A protein surface that mixes greasy side chains with acidic ones poses a chemical problem: a binder must cover the nonpolar parts without stripping water from carboxylates and leaving them unpartnered. Such a site lies on the strands and loops of the target here, a UPF0033 domain-containing protein from Streptobacillus.

Target sequence: MIEECFGEICPIPFLKFEKIFKEINTGENFTIIVDHSCAKVKIENFCKNKNIRFKIFEPINGIWEITVWK

Starting nanobody (VHH): QVQLQESGGGLVQAGDSLRLSCAASGRTLSSLYMGWFRQAPGKEREFVAASTRYGYYADSVKGRFTISRNNAKNTVYLQMNSLKPEDTAVYYCVARDANTNSPLDKEENYDYWGQGTQVTVSS

Predicted structure:
């Protein structure tokens, strides 16, 4: 599952991230794409604080693909 | 080893559309990041588009070009709409290992290259 948040600023991408994470089942994953560092940092910090497995890839400068496993 | 074969190039008029295809063999598309570079006469090769599970584009083609995949045919496409004379170039299909973190818009980060297909846009 892939969610694109181009042009969206805090808190919108984080709220979408939270909704998706709550809706997926254990063993599933999803990817969210953000282009604002505020959103990237909020999602990253949430995952770190909750010990959630995640990966961040910056395919183009200023764009982040964040993959999260539940 | 991955082999890439481009097709679909040709001569078109400004404003026309064209779809390039790139058939991959040797590995499935799910194990690859795919992309397109182009080189106009007398110019350096430049990034056009790349696909992870999403498409990324050079600013000069955003909104006009779309990269897509057909995993069953192991083929990647570049749909080029609203073509301009400035789009005239040899277009190269490129590939690299998926799940690597190097930037997609640098030609040195791609290990596999097709032979190129000519696209010519007349005014």
């Amino acid at each position: 599952m892939i969610e694109e948040c181009f042009g969206e600023i805090c808190p919108i991408p984080f709220l979408k991230f939270e909704k998706i994470f709550k809706e997926i089942n254990t063993g599933e994953n999803f990817t969210i794409i953000v282009d604002h560092s505020c959103a990237k940092v909020k999602i990253e910090n949430f995952c770190k604080n909750k010990n959630i497995r995640f990966k961040i890839f910056e395919p183009i400068n200023g764009i982040w693909e964040i993959t999260v496993w539940k | 080893q991955v082999q890439l074969q481009e097709s679909g190039g040709g001569l078109v008029q400004a404003g026309d559309s064209l779809r390039l295809s790139c058939a991959a063999s040797g590995r499935t598309l799910s194990s690859l990041y795919m992309g397109w570079f182009r080189q106009a006469p007398g110019k350096e090769r430049e990034f056009v588009a790349a696909s992870t599970r999403y498409g990324y584009y050079a600013d000069s083609v955003k909104g006009r070009f779309t990269i897509s995949r057909n995993n069953a045919k192991n083929t990647v496409y570049l749909q080029m709409n609203s073509l301009k004379p400035e789009d005239t170039a040899v277009y190269y299909c490129v590939a690299r290992d998926a799940n690597t973190n190097s930037p997609l818009d640098k030609e040195e980060n791609y290990d596999y290259w097709g032979q190129g297909t000519q696209v010519t846009v007349s005014s």

Residues are numbered sequentially along each chain, not by an antibody scheme. All structures and binding outcomes below were predicted by computer rather than measured.

At the start, the binder's CDR1 placed Y33 against target F57. In CDR2, T52 and Y56 hydrogen-bonded to target E65, R53 to target T31, and Y54 rested on target I33. From CDR3, L104 made a backbone-to-backbone hydrogen bond with target P59, while D105 lay against target I60. Each candidate was built on the current lead, the best design up to that point.

## Candidate 1

The first mutation modeled was P103F, and it appeared to enhance binding. In CDR3, proline had only grazed target P59, whereas phenylalanine lay against target E58, I60 and N61. The larger ring probably covered loop surface that proline could not reach. Binder Y54 also gained a hydrogen bond to target E4. This candidate became the current lead.

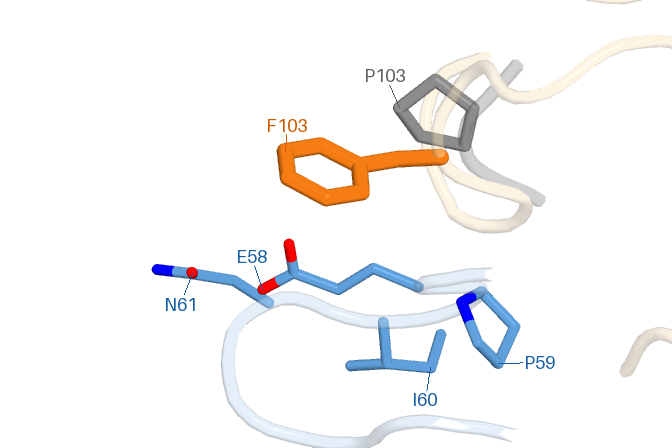
P103F beside target E58, P59, I60 and N61, with the old side chain gray, the new one orange and target residues blue. The close-ups each come from a single predicted structure, whose polar contacts are dashed; the description keeps to bonds found in a majority of the models.

## Candidate 2

After Y56G, the binder showed a large predicted loss in affinity relative to the current lead. The tyrosine had rested on target P59, I60 and E65 and hydrogen-bonded to E65. Glycine has no side chain for either job, which may explain why no reliable complex emerged. The lead kept Y56.

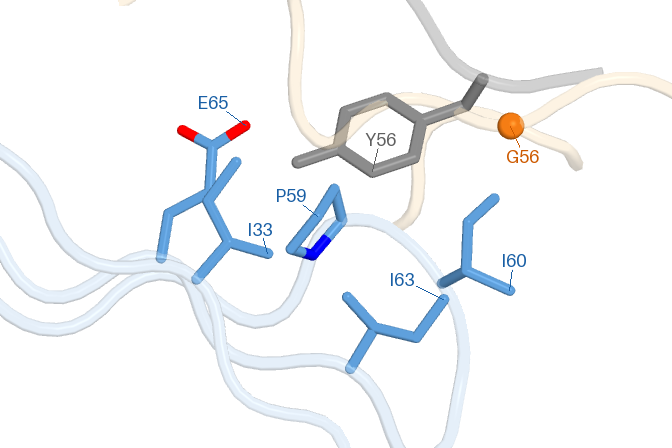
Y56G overlaid on the earlier design's pose, near target P59, I60 and E65.

## Candidate 3

With T52F+N99L+F103P present, the binder's hold was predicted to loosen sharply. F52 lost threonine's contact with target F57 and its hydrogen bond to target E65, and L99 found no lasting partner. Proline at 103 gave up the loop contacts of phenylalanine, and binder D105 left target I60. Both CDR2 and CDR3 lost contacts, so the blame could not be divided, and the set was discarded.

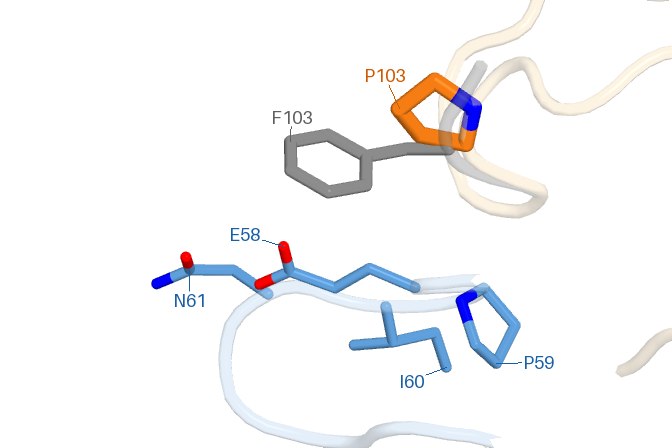
F103P near target E58, P59, I60 and N61.

## Candidate 4

For the binder carrying Y56G+R96K+T100N+S102D, computed association was strongly disfavored, and the lead stayed. No dependable pose was found. The original CDR3 residues had only brushed target F57. Because Y56G alone had been similarly damaging, this result said little about its companions.

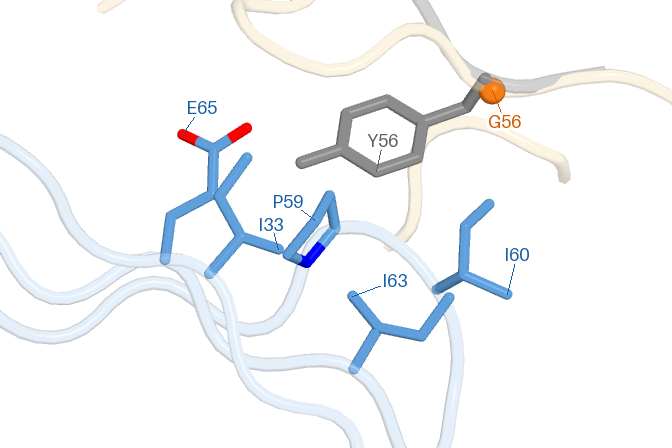
Y56G superimposed on the earlier design's pose, with target P59, I60 and E65.

## Candidate 5

For Y33H+T52S+R53A+Y54W, the predicted binding verdict was favorable. H33 still lay against target F57, and S52 kept the hydrogen bond to target E65 with less packing. A53 gave up arginine's bond to target T31. W54 covered target I2, E4, F6 and I33 as tyrosine had, though without the bond to E4. Elsewhere, binder Y56 reached target I63, while binder N101 drew back from F57.

A broader ring on a largely nonpolar patch, with smaller neighbors allowing a closer fit, may have outweighed the lost hydrogen bonds. No mutation was isolated, and all four entered the current lead.

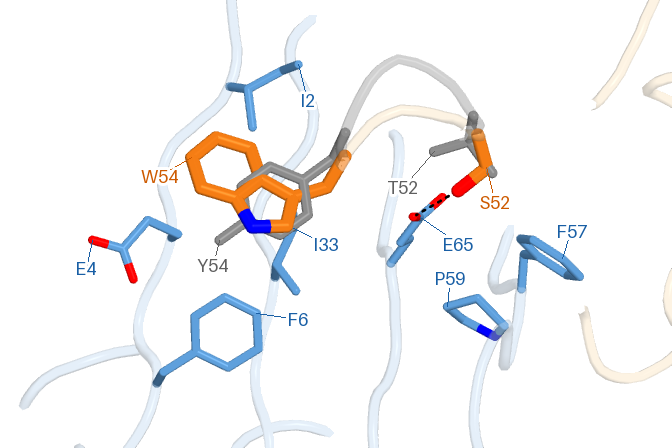
Y54W and T52S among target I2, E4, F6, I33, F57 and E65.

## Candidate 6

N101G was modeled next, and it appeared to leave binding essentially unaffected. Asparagine and glycine alike only skimmed target F57 and E58, suggesting that this CDR3 side chain contributed little. The lead retained N101.

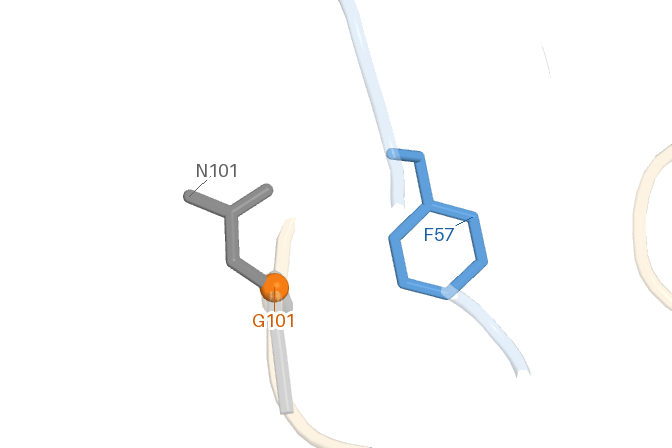
N101G near target F57.

## Candidate 7

After Y56R, predicted affinity fell far below that of the current lead, which was kept. Tyrosine had contacted target P59, I60, I63 and E65, but the arginine variant had no reliable pose. Arginine can pair with glutamate in principle, yet a flexible, charged chain was probably a poor substitute for a flat ring among these nonpolar residues.

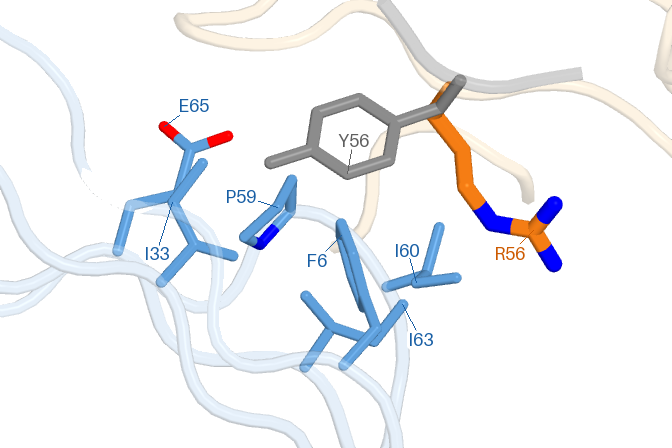
Y56R beside target P59, I60, I63 and E65.

## Candidate 8

With S52E+W54Y+F103Y+L104H, the binder's hold was expected to loosen greatly, and the set was dropped. No credible complex formed. E52 would have put a negative charge where serine bonded to target E65, and H104 a polar ring where leucine lay on target F57 and P59. Either could have hurt, but neither was separated from the aromatic swaps.

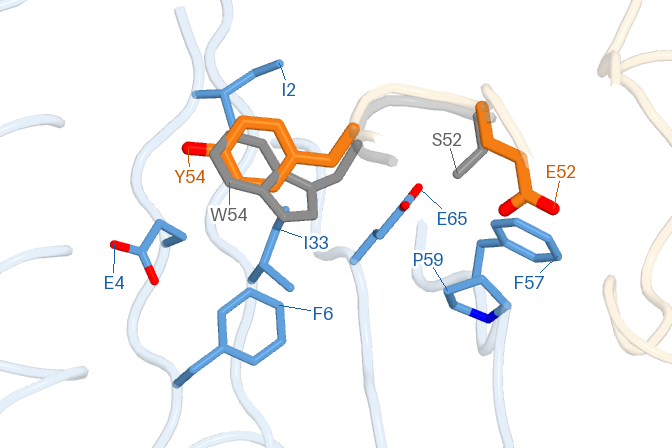
W54Y and S52E overlaid on the earlier design's pose, with target I2, E4, F6, I33 and E65.

## Candidate 9

For the binder carrying L29I, modeled association was about on par with the current lead. Neither isomer made lasting contact with the target from this CDR1 position, so the interface presumably gained nothing. L29 stayed.

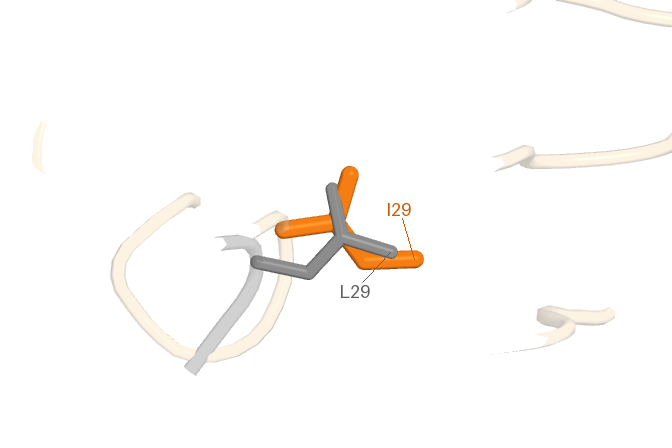
L29I, with no target residue close enough to be drawn.

## Candidate 10

For W54Y+S102G+F103K+D105Y, the computed verdict was unfavorable, and the lead was unchanged. Y54 no longer reached target I2. G102 remained marginal, and Y105 rested on target I60 as aspartate had. K103 kept the loop contacts and added a salt bridge to target E58. Exposed salt bridges compete with water, and this one apparently did not repay the combined changes, including the smaller ring at 54 and the missing ring at 103.

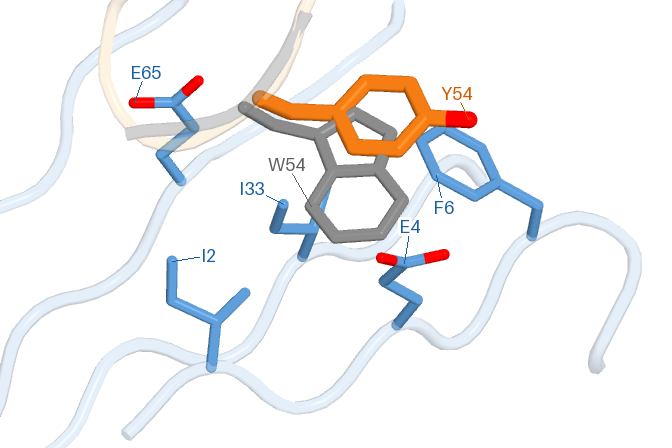
W54Y beside target E4, F6, I33 and I2.

## Candidate 11

R96K+A98S+S102G, when modeled, appeared to enhance binding. These CDR3 positions were peripheral before and after: K96 grazed target F57, G102 grazed target F57 and E58, and S98 made no stable contact. Their own contacts did not explain the gain. The backbone of binder A53 did acquire a hydrogen bond to target E65, perhaps through a subtle reseating of the loops. All three mutations joined the current lead.

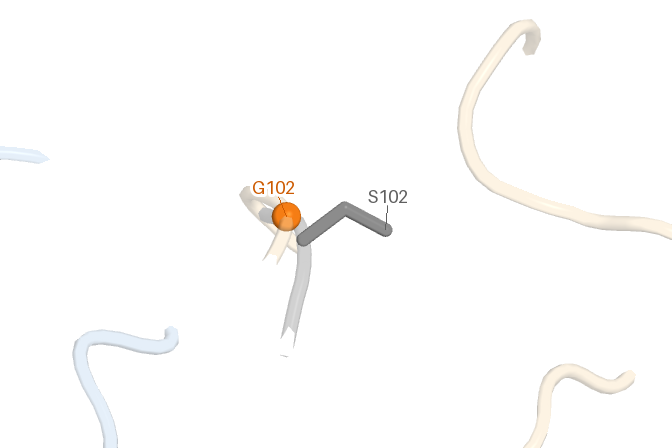
S102G, with no target residue near enough to be shown.

## Candidate 12

After Y56R+T100E+F103I+L104Y, the binder showed a steep predicted loss in affinity and had no trustworthy pose. The set replaced Y56, F103 and L104, which together had covered the target loop around P59 and I60. Y56R alone had been enough for such a loss, so the other mutations could not be judged. None was kept.

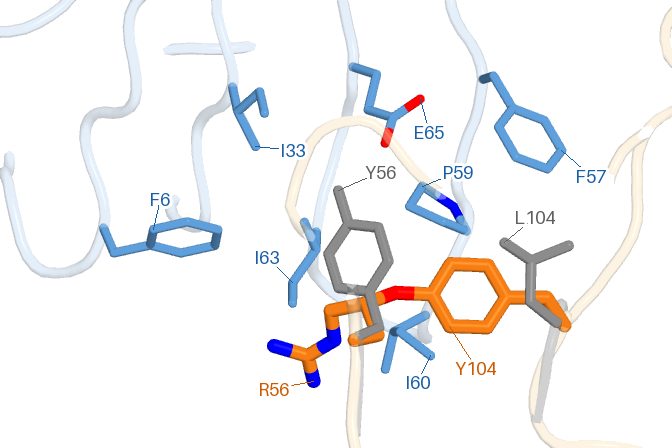
Y56R and L104Y laid onto the earlier design's pose, near target F57, P59, I60 and E65.

## Candidate 13

With S52N+W54R+N101M+L104I, the predicted hold loosened severely, and the lead stood. N52 still hydrogen-bonded to target E65, and M101 had no lasting contact. R54 formed a salt bridge with target E4 but lost target I2. I104 kept the backbone bond to target P59, which binder F103 now also contacted, but lost target F57. Polar contacts had survived while nonpolar ones slipped, a possible contributor to the loss.

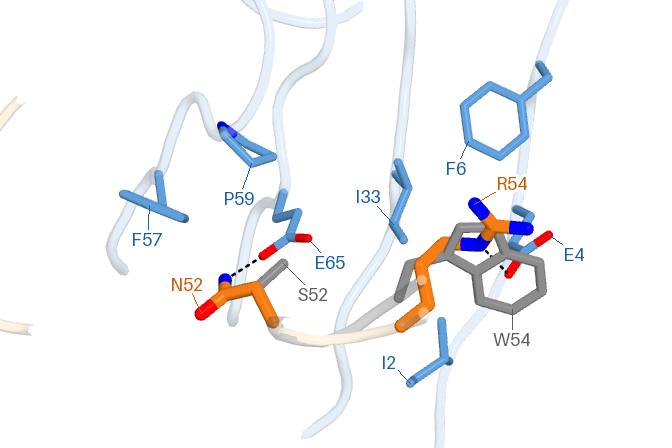
W54R and S52N with target I2, E4, F6, I33, F57 and E65.

## Candidate 14

For the binder carrying A53R+F103S+D105Y, computed association was heavily disfavored, with no convincing pose. Serine was probably too small to replace phenylalanine against target E58, I60 and N61. Arginine at 53 had been tolerated in earlier leads, although among different neighbors. The cause remained unassigned, and the set was dropped.

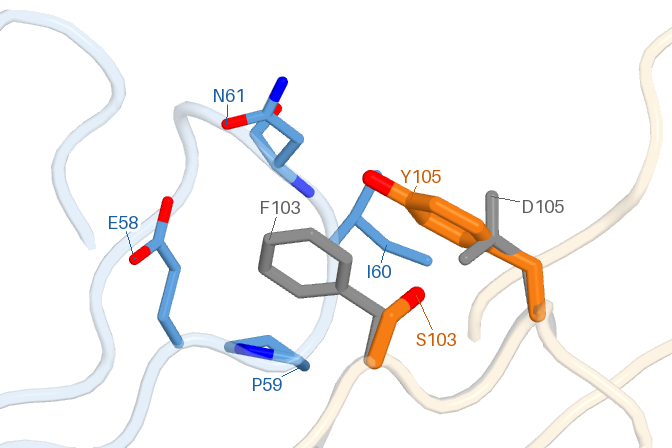
F103S and D105Y superimposed on the earlier design's pose, by target E58, P59, I60 and N61.

## Candidate 15

For W54H+Y56K+G102K+F103M, the predicted verdict was strongly unfavorable, and the lead remained. No reliable complex emerged. The large aromatics that had covered the target's I33 patch and I60 loop were all replaced at once by smaller or more flexible groups, and the added positive charge apparently offered no rescue on this glutamate-bearing surface.

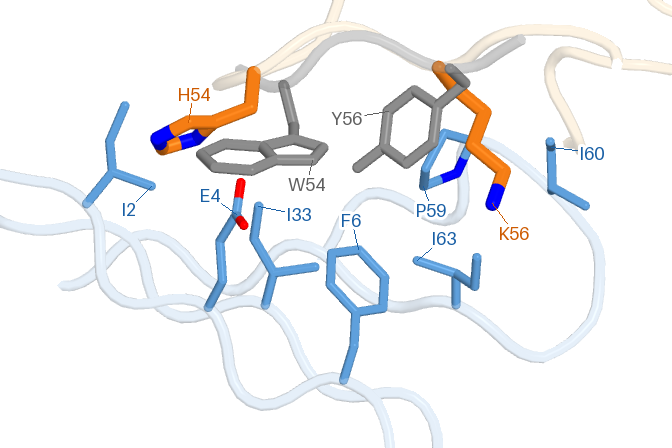
W54H and Y56K near target I2, F6, I33, P59, I60 and I63.

## Candidate 16

S52T+W54H+Y56S+G102S was modeled and appeared to impair binding greatly, leaving no dependable pose. T52 and S102 had both served in earlier leads, so suspicion fell on the shrinking of W54 and Y56. Serine retained a hydroxyl at 56 but lacked the ring and reach that had brought tyrosine to target I63 and E65. The set was not adopted.

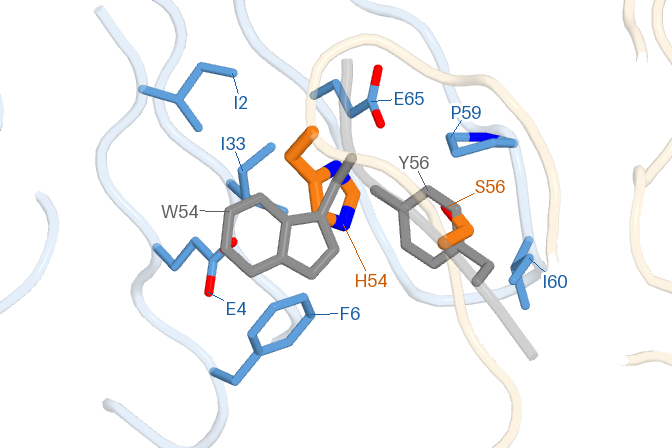
W54H and Y56S beside target F6, I33, P59, I60 and E65.

## Candidate 17

After S52N, predicted affinity dropped far below that of the current lead, which kept serine. Asparagine still lay against target F57 and hydrogen-bonded to target E65, but the backbone bond from binder A53 to E65 disappeared. The longer amide may have disturbed the fit around this carboxylate. Preserving a residue's own contacts did not guarantee preserving its neighbor's.

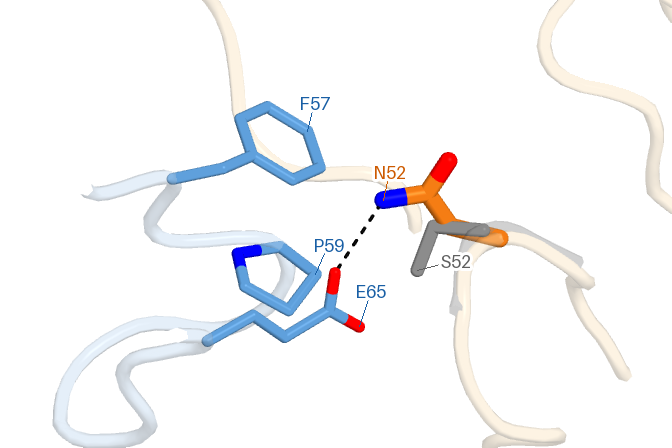
S52N with target F57, P59 and E65.

## Candidate 18

With S52I+Y56L+K96L+F103I, the binder's hold was predicted to loosen drastically, and no credible pose remained. Isoleucine and leucine could not supply the hydrogen bonds that S52 and Y56 had made to target E65, and the ring at 103 was gone too. Hydrophobicity alone was seemingly insufficient, and the lead was retained.

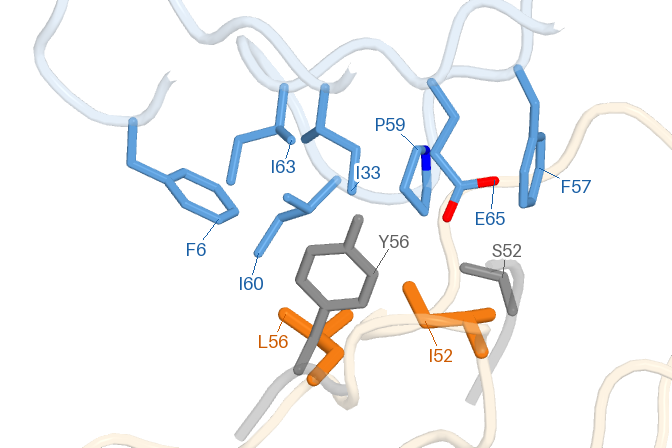
Y56L and S52I near target F57, P59, I60, I63 and E65.

## The resulting design

The best design was candidate 11, carrying Y33H+T52S+R53A+Y54W+R96K+A98S+S102G+P103F. It had a confidently modeled interface and was predicted to bind far better than the starting nanobody.

Its sequence: QVQLQESGGGLVQAGDSLRLSCAASGRTLSSLHMGWFRQAPGKEREFVAASSAWGYYADSVKGRFTISRNNAKNTVYLQMNSLKPEDTAVYYCVAKDSNTNGFLDKEENYDYWGQGTQVTVSS

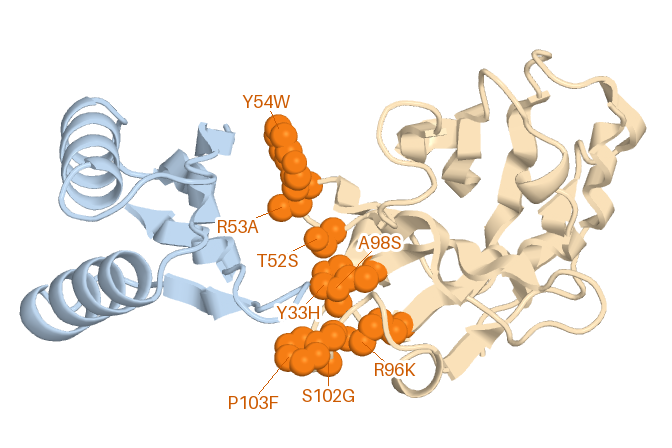
The whole complex, with the target pale blue, the binder pale orange and side chains differing from the start as orange spheres.

The predictions favored large aromatic side chains on the target's nonpolar surfaces, together with well-placed hydrogen bonds to its E65. Binder Y56 supplied both, covering target P59, I60 and I63 while bonding to E65, and every candidate that replaced it fared far worse. Position 52 suited a small hydroxyl residue, serine or threonine, with the backbone of A53 also bonding to E65 in the best design. Phenylalanine was favored at 103 against target E58, I60 and N61. Tryptophan at 54 spanned target I2, E4, F6 and I33, although its benefit was never isolated. Binder H33 and L104 covered target F57, L104 also bonded to the backbone of target P59, and D105 rested on target I60.

The predictions argued against lengthening the side chain at 52, removing the rings at 54, 56 or 103, and trading those rings for charges aimed at the target's glutamates.